# Nanobody variants against an RloB domain-containing protein

The target is an RloB domain-containing protein from Pseudomonadota, possibly a single domain of a larger chain. The binder is a 123-residue nanobody.

Target sequence: MDLKNRKTNTKNTKKKILIVCEGARTEPSYFKSFRVHQDCEIVGAGSNTVSVVTHAMKMMKKESYREVWCVFDRDSFPKTRVKTALQLAAQNNIKIAFSNESFELWYVLHFQYLDTQITRADYCQKLNNLLGQKYEKNDVSMYKKLLENQRIAIANAKKLEGKVVPVGACNVDSYPYTTVYKLVERLNKIASTQ

Starting nanobody: DVQLVESGGGLVQPGGSLRLSCAASGFTFSRFFMGWFRQAPGKEREFIGGITPGDGDAYYAVSVKGRFTISRDNSKNTLYLQMNSLRPEDTAVYYCAAIPDRKDDPLARLFYWGQGTLVTVSS

Backbone model:
Amino acid sequence: MDLKNRKTNTKNTKKKILIVCEGARTEPSYFKSFRVHQDCEIVGAGSNTVSVVTHAMKMMKKESYREVWCVFDRDSFPKTRVKTALQLAAQNNIKIAFSNESFELWYVLHFQYLDTQITRADYCQKLNNLLGQKYEKNDVSMYKKLLENQRIAIANAKKLEGKVVPVGACNVDSYPYTTVYKLVERLNKIASTQ
Amino acid sequence: DVQLVESGGGLVQPGGSLRLSCAASGFTFSRFFMGWFRQAPGKEREFIGGITPGDGDAYYAVSVKGRFTISRDNSKNTLYLQMNSLRPEDTAVYYCAAIPDRKDDPLARLFYWGQGTLVTVSS
Repeated sequence: MDLKNRKTNTKNTKKKILIVCEGARTEPSYFKSFRVHQDCEIVGAGSNTVSVVTHAMKMMKKESYREVWCVFDRDSFPKTRVKTALQLAAQNNIKIAFSNESFELWYVLHFQYLDTQITRADYCQKLNNLLGQKYEKNDVSMYKKLLENQRIAIANAKKLEGKVVPVGACNVDSYPYTTVYKLVERLNKIASTQ
Repeated sequence: DVQLVESGGGLVQPGGSLRLSCAASGFTFSRFFMGWFRQAPGKEREFIGGITPGDGDAYYAVSVKGRFTISRDNSKNTLYLQMNSLRPEDTAVYYCAAIPDRKDDPLARLFYWGQGTLVTVSS
């Protein structure tokens, strides 16, 4: 199961879900821990915003995928840069798992509802306390540590998005929120259909 | 010192064509995603298409796909926009942008922008 290995799909070959992550280690390690990871091609682009999306587009030209997802943060990027990435993705039928401002918000929501803006350093400090140990971005066991609380995280993320995002919009000005739960629900649904 | 300078704008009749150029300097041009944006009066700046580093795969907004062609010449550090079948709604200031992708560069969060070139499509 080599994520870099290109394969030609046939009518009898099940297409994979492409997941292109902004981070090289954190997000890929989390998603590779899902039971259905063999039905996915998970790539850490090591780049940001527009470059994550264009990386996915380049891969889509070389291989046919069942679905394509890009995972990235708002972070401190200017609105125009993030908005360009979101618009390009929408125009190319690429789904986005977006976090404003940080992917770590998804992790925090496993333990508590959080609807106030905090800094990246604050996310890390909060996770140290919530996990009862130092949070490390490259921790390959995060999926397992969070799994029993995943239903709570999904509920919290849905509630948070409903509170802060205007109806019908993926909005770069709304924060904090995350749509990572949508990808998680998708992967869980695939697992349930076996 | 990063510079992007657009040229080739002007007045053109509906159905006509224009070719815009963007001369780039101050960075390794072939390593950047390059984009075209436009801003009509009273509107927000809109992404209309871009072209990937090196191999030059081009991508387009739905509103211009099939009418506009983006290309790059890495030996001349120049980005091009060929606009065909122009419509009055294509009237805008057109901007060239260079999009950094490295997270560890303190300036990588910003687009580098040209000054813009005006395209007017009117009978």

Numbering runs sequentially along each chain, without an antibody scheme. The target site combines helical residues, including Val50, Thr54, Met57, Thr80, Arg81, Lys83, Thr84 and Leu88, with loops around Glu22, Gly46 to Asn48, and Ser76 to Pro78.

At the start, the nanobody's Phe33, Phe37, Phe47, Tyr59, Phe111 and Trp113 rest against the helices, its Glu44 forms a salt bridge with target Lys83, and its CDR3 reaches the loops. Each variant is ranked against the running best. None of these nanobodies has been made or assayed, so all structures and outcomes are predictions.

## 1. p.Arg109Asp

Computed against the running best, here the starting design, p.Arg109Asp is negative for binding. Arg109, in the binder's CDR3, lies against target Phe77. Aspartate is shorter and oppositely charged, so it may give up that packing, but the variant cannot be placed reliably enough to tell. Arg109 stays.

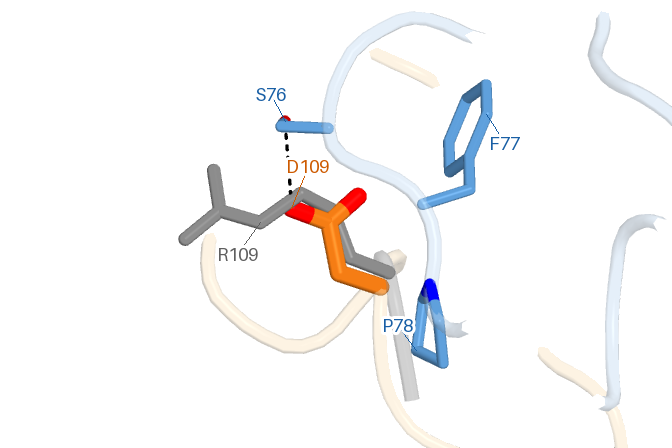
Close-up of p.Arg109Asp, with the old side chain in gray, the new one in orange, and target Ser76, Phe77 and Pro78 in blue. Each close-up shows one of several predicted models, with close polar atoms joined by dashes; a bond that most other predictions lack is treated as absent in the text.

## 2. p.Asp101Arg

Grafting p.Asp101Arg onto the running best greatly loosens its predicted grip on the target. The binder's Asp101, in CDR3, only grazes target Ser47, Asn48 and Ser51. With arginine, no dependable binding arrangement emerges. A long, positive side chain may fit poorly so near this loop, and the edit is dropped.

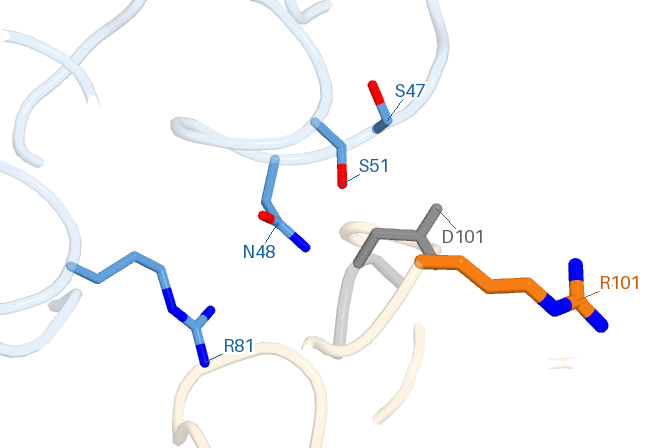
The p.Asp101Arg edit with target Ser47, Asn48, Ser51 and Arg81.

## 3. p.Ile99Leu/p.Arg102Lys

Status of p.Ile99Leu/p.Arg102Lys: predicted affinity improves over the running best. In the binder's CDR3, Ile99 touches target Val50, whereas leucine, which branches farther from the backbone, also reaches target Arg81. Binder position 102 stays peripheral, with arginine brushing target Asn48 and lysine brushing Gly46 and Asn48.

Elsewhere, binder Phe37 shifts from target Thr84 to Thr80, while binder Tyr59 and Val62 pick up target Thr54 and Gln91, respectively. This comparison alone cannot divide the credit between the edits. Both carry forward.

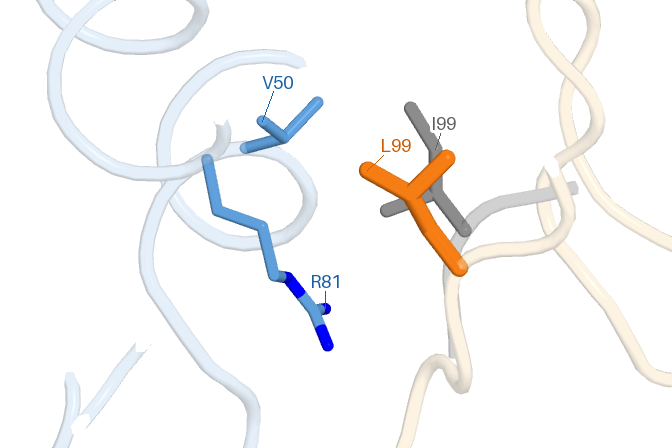
The p.Ile99Leu edit with target Val50 and Arg81.

## 4. p.Lys102Arg

Computed against the running best, p.Lys102Arg is essentially flat for binding. The binder's lysine only skims target Gly46 and Asn48, and the restored arginine makes no lasting contact. This suggests that Leu99 supplies most of the preceding gain. The running best keeps Lys102.

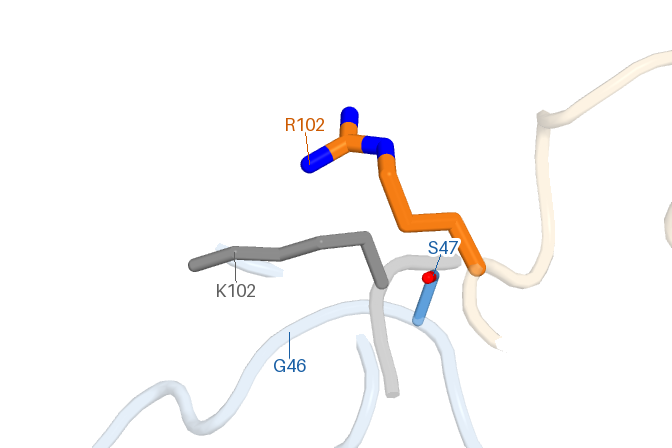
The p.Lys102Arg edit with target Gly46 and Ser47.

## 5. p.Leu99Ile/p.Asp101Val

Grafting p.Leu99Ile/p.Asp101Val onto the running best sharply weakens its modelled grip. Beforehand, binder Leu99 contacts target Val50 and Arg81, and binder Asp101 now has a backbone hydrogen bond to target Asn48 and another hydrogen bond to Ser51. The variant has no trustworthy placement, and either edit could be responsible on this evidence. The pair is set aside.

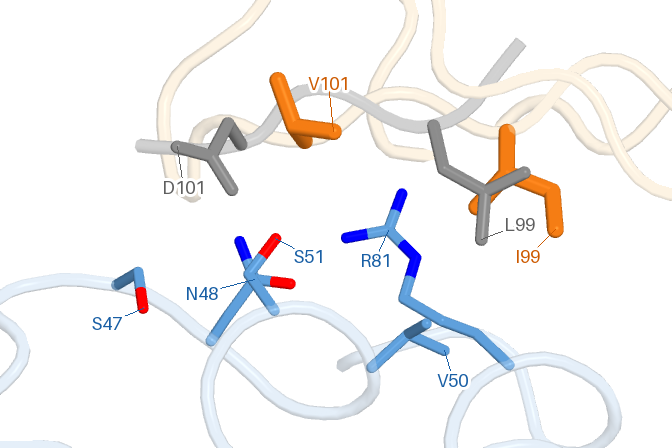
The p.Leu99Ile/p.Asp101Val edits with target Ser47, Asn48, Val50, Ser51 and Arg81.

## 6. p.Asp101Val

Status of p.Asp101Val alone: predicted affinity rises above the running best. Binder residue 101 loses its hydrogen bond to target Ser51, keeps its backbone bond to target Asn48, and adds a bond to Asn48 that joins the two main chains. Valine favors an extended backbone, which may help that pairing.

Val101 carries forward. This design differs from variant 5 only at binder position 99, so leucine is strongly preferred to isoleucine there, at least alongside Val101.

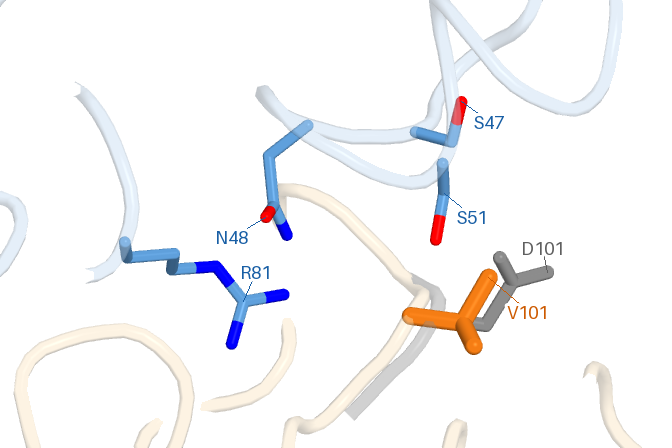
The p.Asp101Val edit with target Ser47, Asn48, Ser51 and Arg81.

## 7. p.Pro100Gly

Computed against the running best, p.Pro100Gly is strongly negative for binding. Binder Pro100, in CDR3, hydrogen-bonds through its backbone to target Arg81. Glycine offers the same carbonyl, yet the variant finds no reliable position. Proline's ring probably holds the loop in a shape that flexible glycine cannot maintain. Pro100 stays.

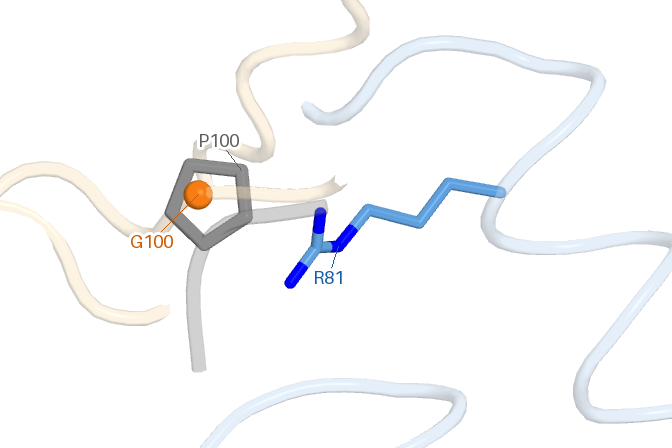
The p.Pro100Gly variant laid onto the earlier design's pose, with target Arg81.

## 8. p.Tyr59Trp

Grafting p.Tyr59Trp onto the running best is predicted to loosen its grip severely. Tyr59, in the binder's CDR2, lies against target Thr54 and Met57. The larger indole may not fit this helix face, although the variant's geometry is too uncertain to show a clash. Tyr59 stays.

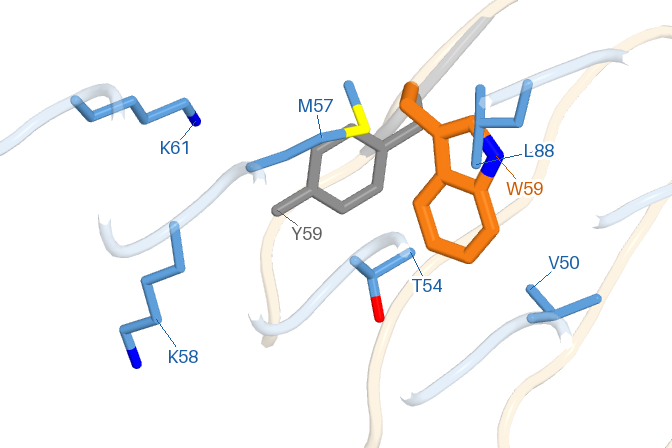
The p.Tyr59Trp variant laid onto the earlier design's pose, with target residues including Thr54, Met57, Lys58 and Lys61.

## 9. p.Phe111Tyr

Status of p.Phe111Tyr: expected affinity diminishes versus the running best. Phe111, in the binder's CDR3, contacts target Pro78, Thr80 and Arg81. Tyrosine keeps Pro78 and Arg81 but loses Thr80, as do the binder's framework residues Phe37 and Trp113. Accommodating the added hydroxyl may shift this whole aromatic group. The edit is dropped.

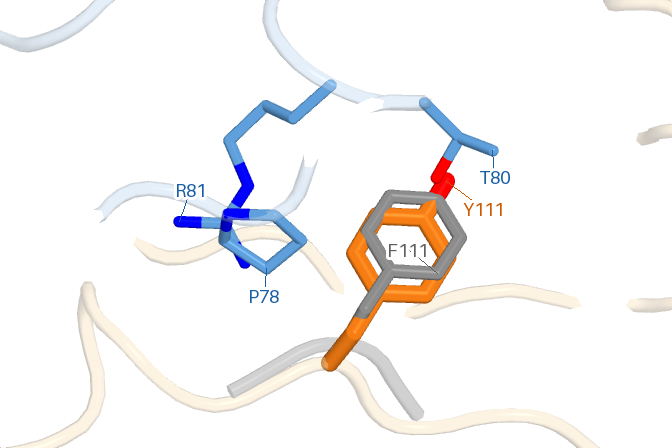
The p.Phe111Tyr edit with target Pro78, Thr80 and Arg81.

## 10. p.Arg109Gly/p.Phe111Pro

Computed against the running best, p.Arg109Gly/p.Phe111Pro is heavily negative for binding. Before the edits, binder Arg109 hydrogen-bonds to target Ser76, and binder Phe111 covers target Pro78, Thr80 and Arg81. Afterward, contacts cannot be assigned with confidence. Both edits remove a large side chain and change backbone flexibility, so CDR3 may be reshaped, but their effects cannot be separated. Neither is kept.

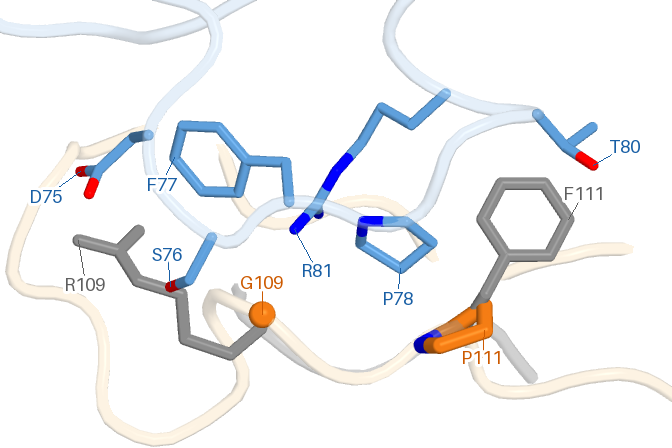
The p.Arg109Gly/p.Phe111Pro edits with target Asp75 to Pro78, Thr80 and Arg81.

## 11. p.Arg109Asp

Grafting p.Arg109Asp onto the present running best greatly weakens its predicted grip. The arginine that bonds to target Ser76 is gone, and the binder has no well-defined placement. The direction matches variant 1, with a larger penalty in this background. Arg109 stays.

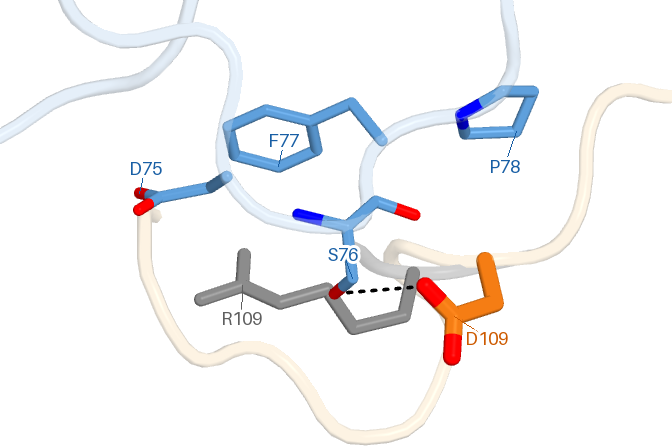
The p.Arg109Asp edit with target Asp75, Ser76, Phe77 and Pro78.

## 12. p.Ala108Gln

Status of p.Ala108Gln: modelled affinity falls far below the running best. Ala108, in the binder's CDR3, sits against target Phe77. A longer, polar glutamine may not suit a spot where a methyl group meets an aromatic residue, though no reliable structure confirms this. Ala108 stays.

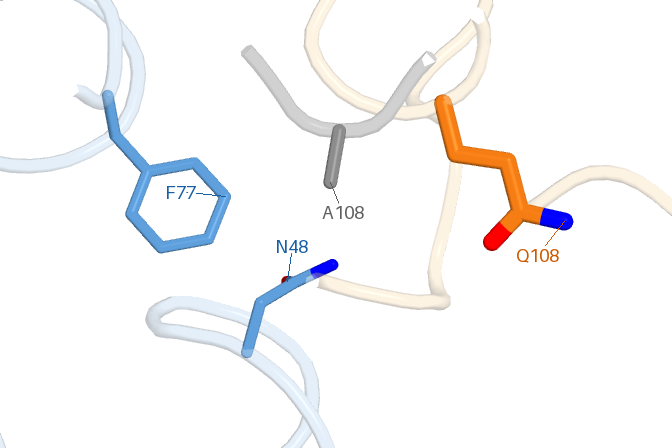
The p.Ala108Gln edit with target Asn48 and Phe77.

## 13. p.Phe111Asp

Computed against the running best, p.Phe111Asp is strongly positive for binding. Aspartate gives up the ring's contact with target Thr80, still touches Pro78 and Arg81, and adds a salt bridge to Arg81. Binder Pro100 also settles against target Arg81, and binder Val62 gains a backbone hydrogen bond to target Gln91.

Pairing the arginine's charge appears to be worth more than covering it with an aromatic ring. Asp111 carries forward.

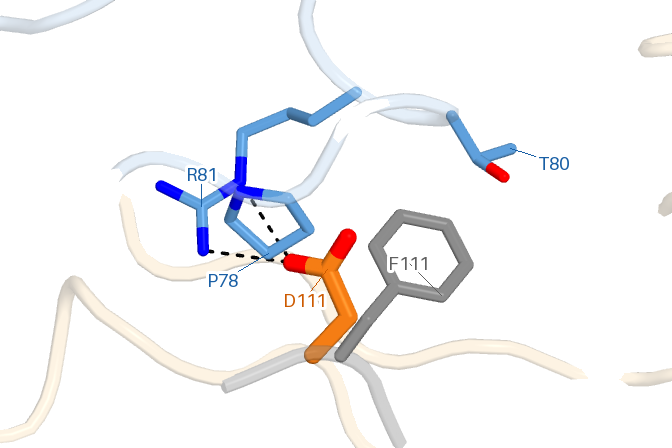
The p.Phe111Asp edit with target Pro78, Thr80 and Arg81.

## 14. p.Arg109Asp

Grafting p.Arg109Asp onto the running best, now carrying Asp111, leaves its predicted grip about unchanged. Arginine and aspartate both hydrogen-bond to target Ser76 here. The contrast with variant 11 suggests that the new salt bridge anchors CDR3 well enough to tolerate an otherwise costly edit. The running best keeps Arg109.

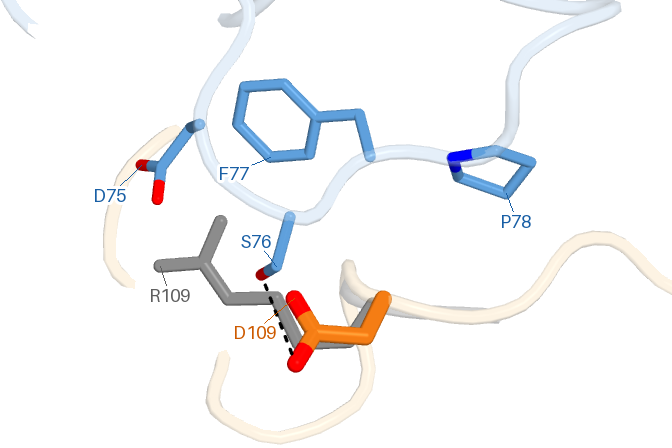
The p.Arg109Asp edit with target Asp75, Ser76, Phe77 and Pro78.

## 15. p.Val101Ile/p.Asp111Glu

Status of p.Val101Ile/p.Asp111Glu: predicted affinity diminishes versus the running best. Binder Ile101 preserves valine's backbone bonds to target Asn48 and its packing against Ser51. Binder Glu111 still touches target Pro78 but loses both the packing and the salt bridge with Arg81.

Binder Thr52 and Pro100 also lose their packing against target Thr54 and Arg81, respectively, and binder Lys102 loses a backbone bond to target Asn48. Glutamate's extra length plausibly misplaces the charge, but neither edit is tested alone. Both are dropped.

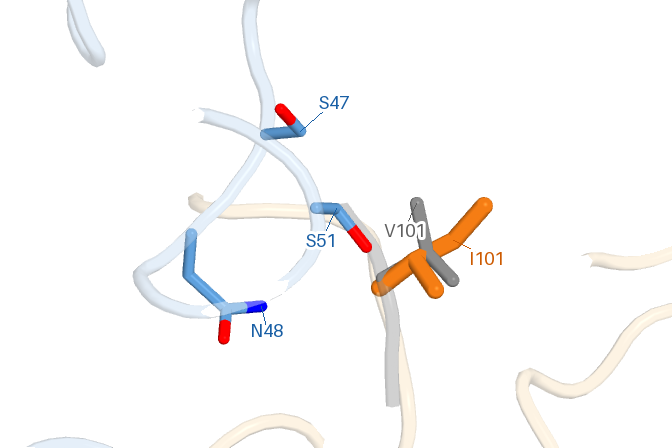
The p.Val101Ile edit with target Ser47, Asn48 and Ser51.

## Overall best design

Variant 13 is the overall best, ranking far above the start with a confidently predicted interface. It carries p.Ile99Leu/p.Asp101Val/p.Arg102Lys/p.Phe111Asp.

Final nanobody: DVQLVESGGGLVQPGGSLRLSCAASGFTFSRFFMGWFRQAPGKEREFIGGITPGDGDAYYAVSVKGRFTISRDNSKNTLYLQMNSLRPEDTAVYYCAALPVKKDDPLARLDYWGQGTLVTVSS

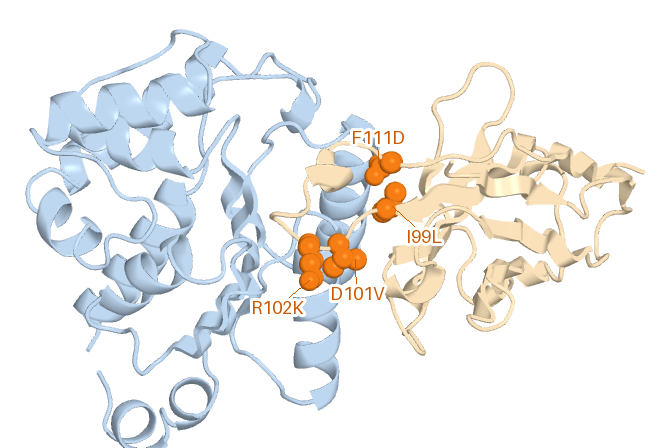
The whole final complex, with the target in pale blue, the binder in pale orange, and side chains that differ from the start as orange spheres.

## What this target wants from a binder

The predictions favor a CDR3 that surrounds target Arg81, with a short acidic side chain at binder position 111 and backbone hydrogen bonds from binder Ala108 and Leu110. They also favor backbone bonding from binder residues 100 to 103 to the target's Gly46 to Asn48 loop, with rigid proline at 100 and compact valine at 101. Leucine is preferred at binder position 99, although its final contacts do not explain why, and small alanine suits 108.

Along the target helices, the modelled interface rests on the binder's aromatic Phe33, Phe37, Phe47, Tyr59 and Trp113. Binder Glu44 pairs with target Lys83, and binder Tyr60 and Val62 bond to target Gln91. Of these binder positions, only 59 is varied here.

Binder position 102 accepts lysine or arginine, while 109 tolerates aspartate only in the design with Asp111. The predictions disfavor tryptophan at 59, glycine at 100, arginine at 101, glutamine at 108 and tyrosine at 111, along with the pairs p.Arg109Gly/p.Phe111Pro and p.Val101Ile/p.Asp111Glu.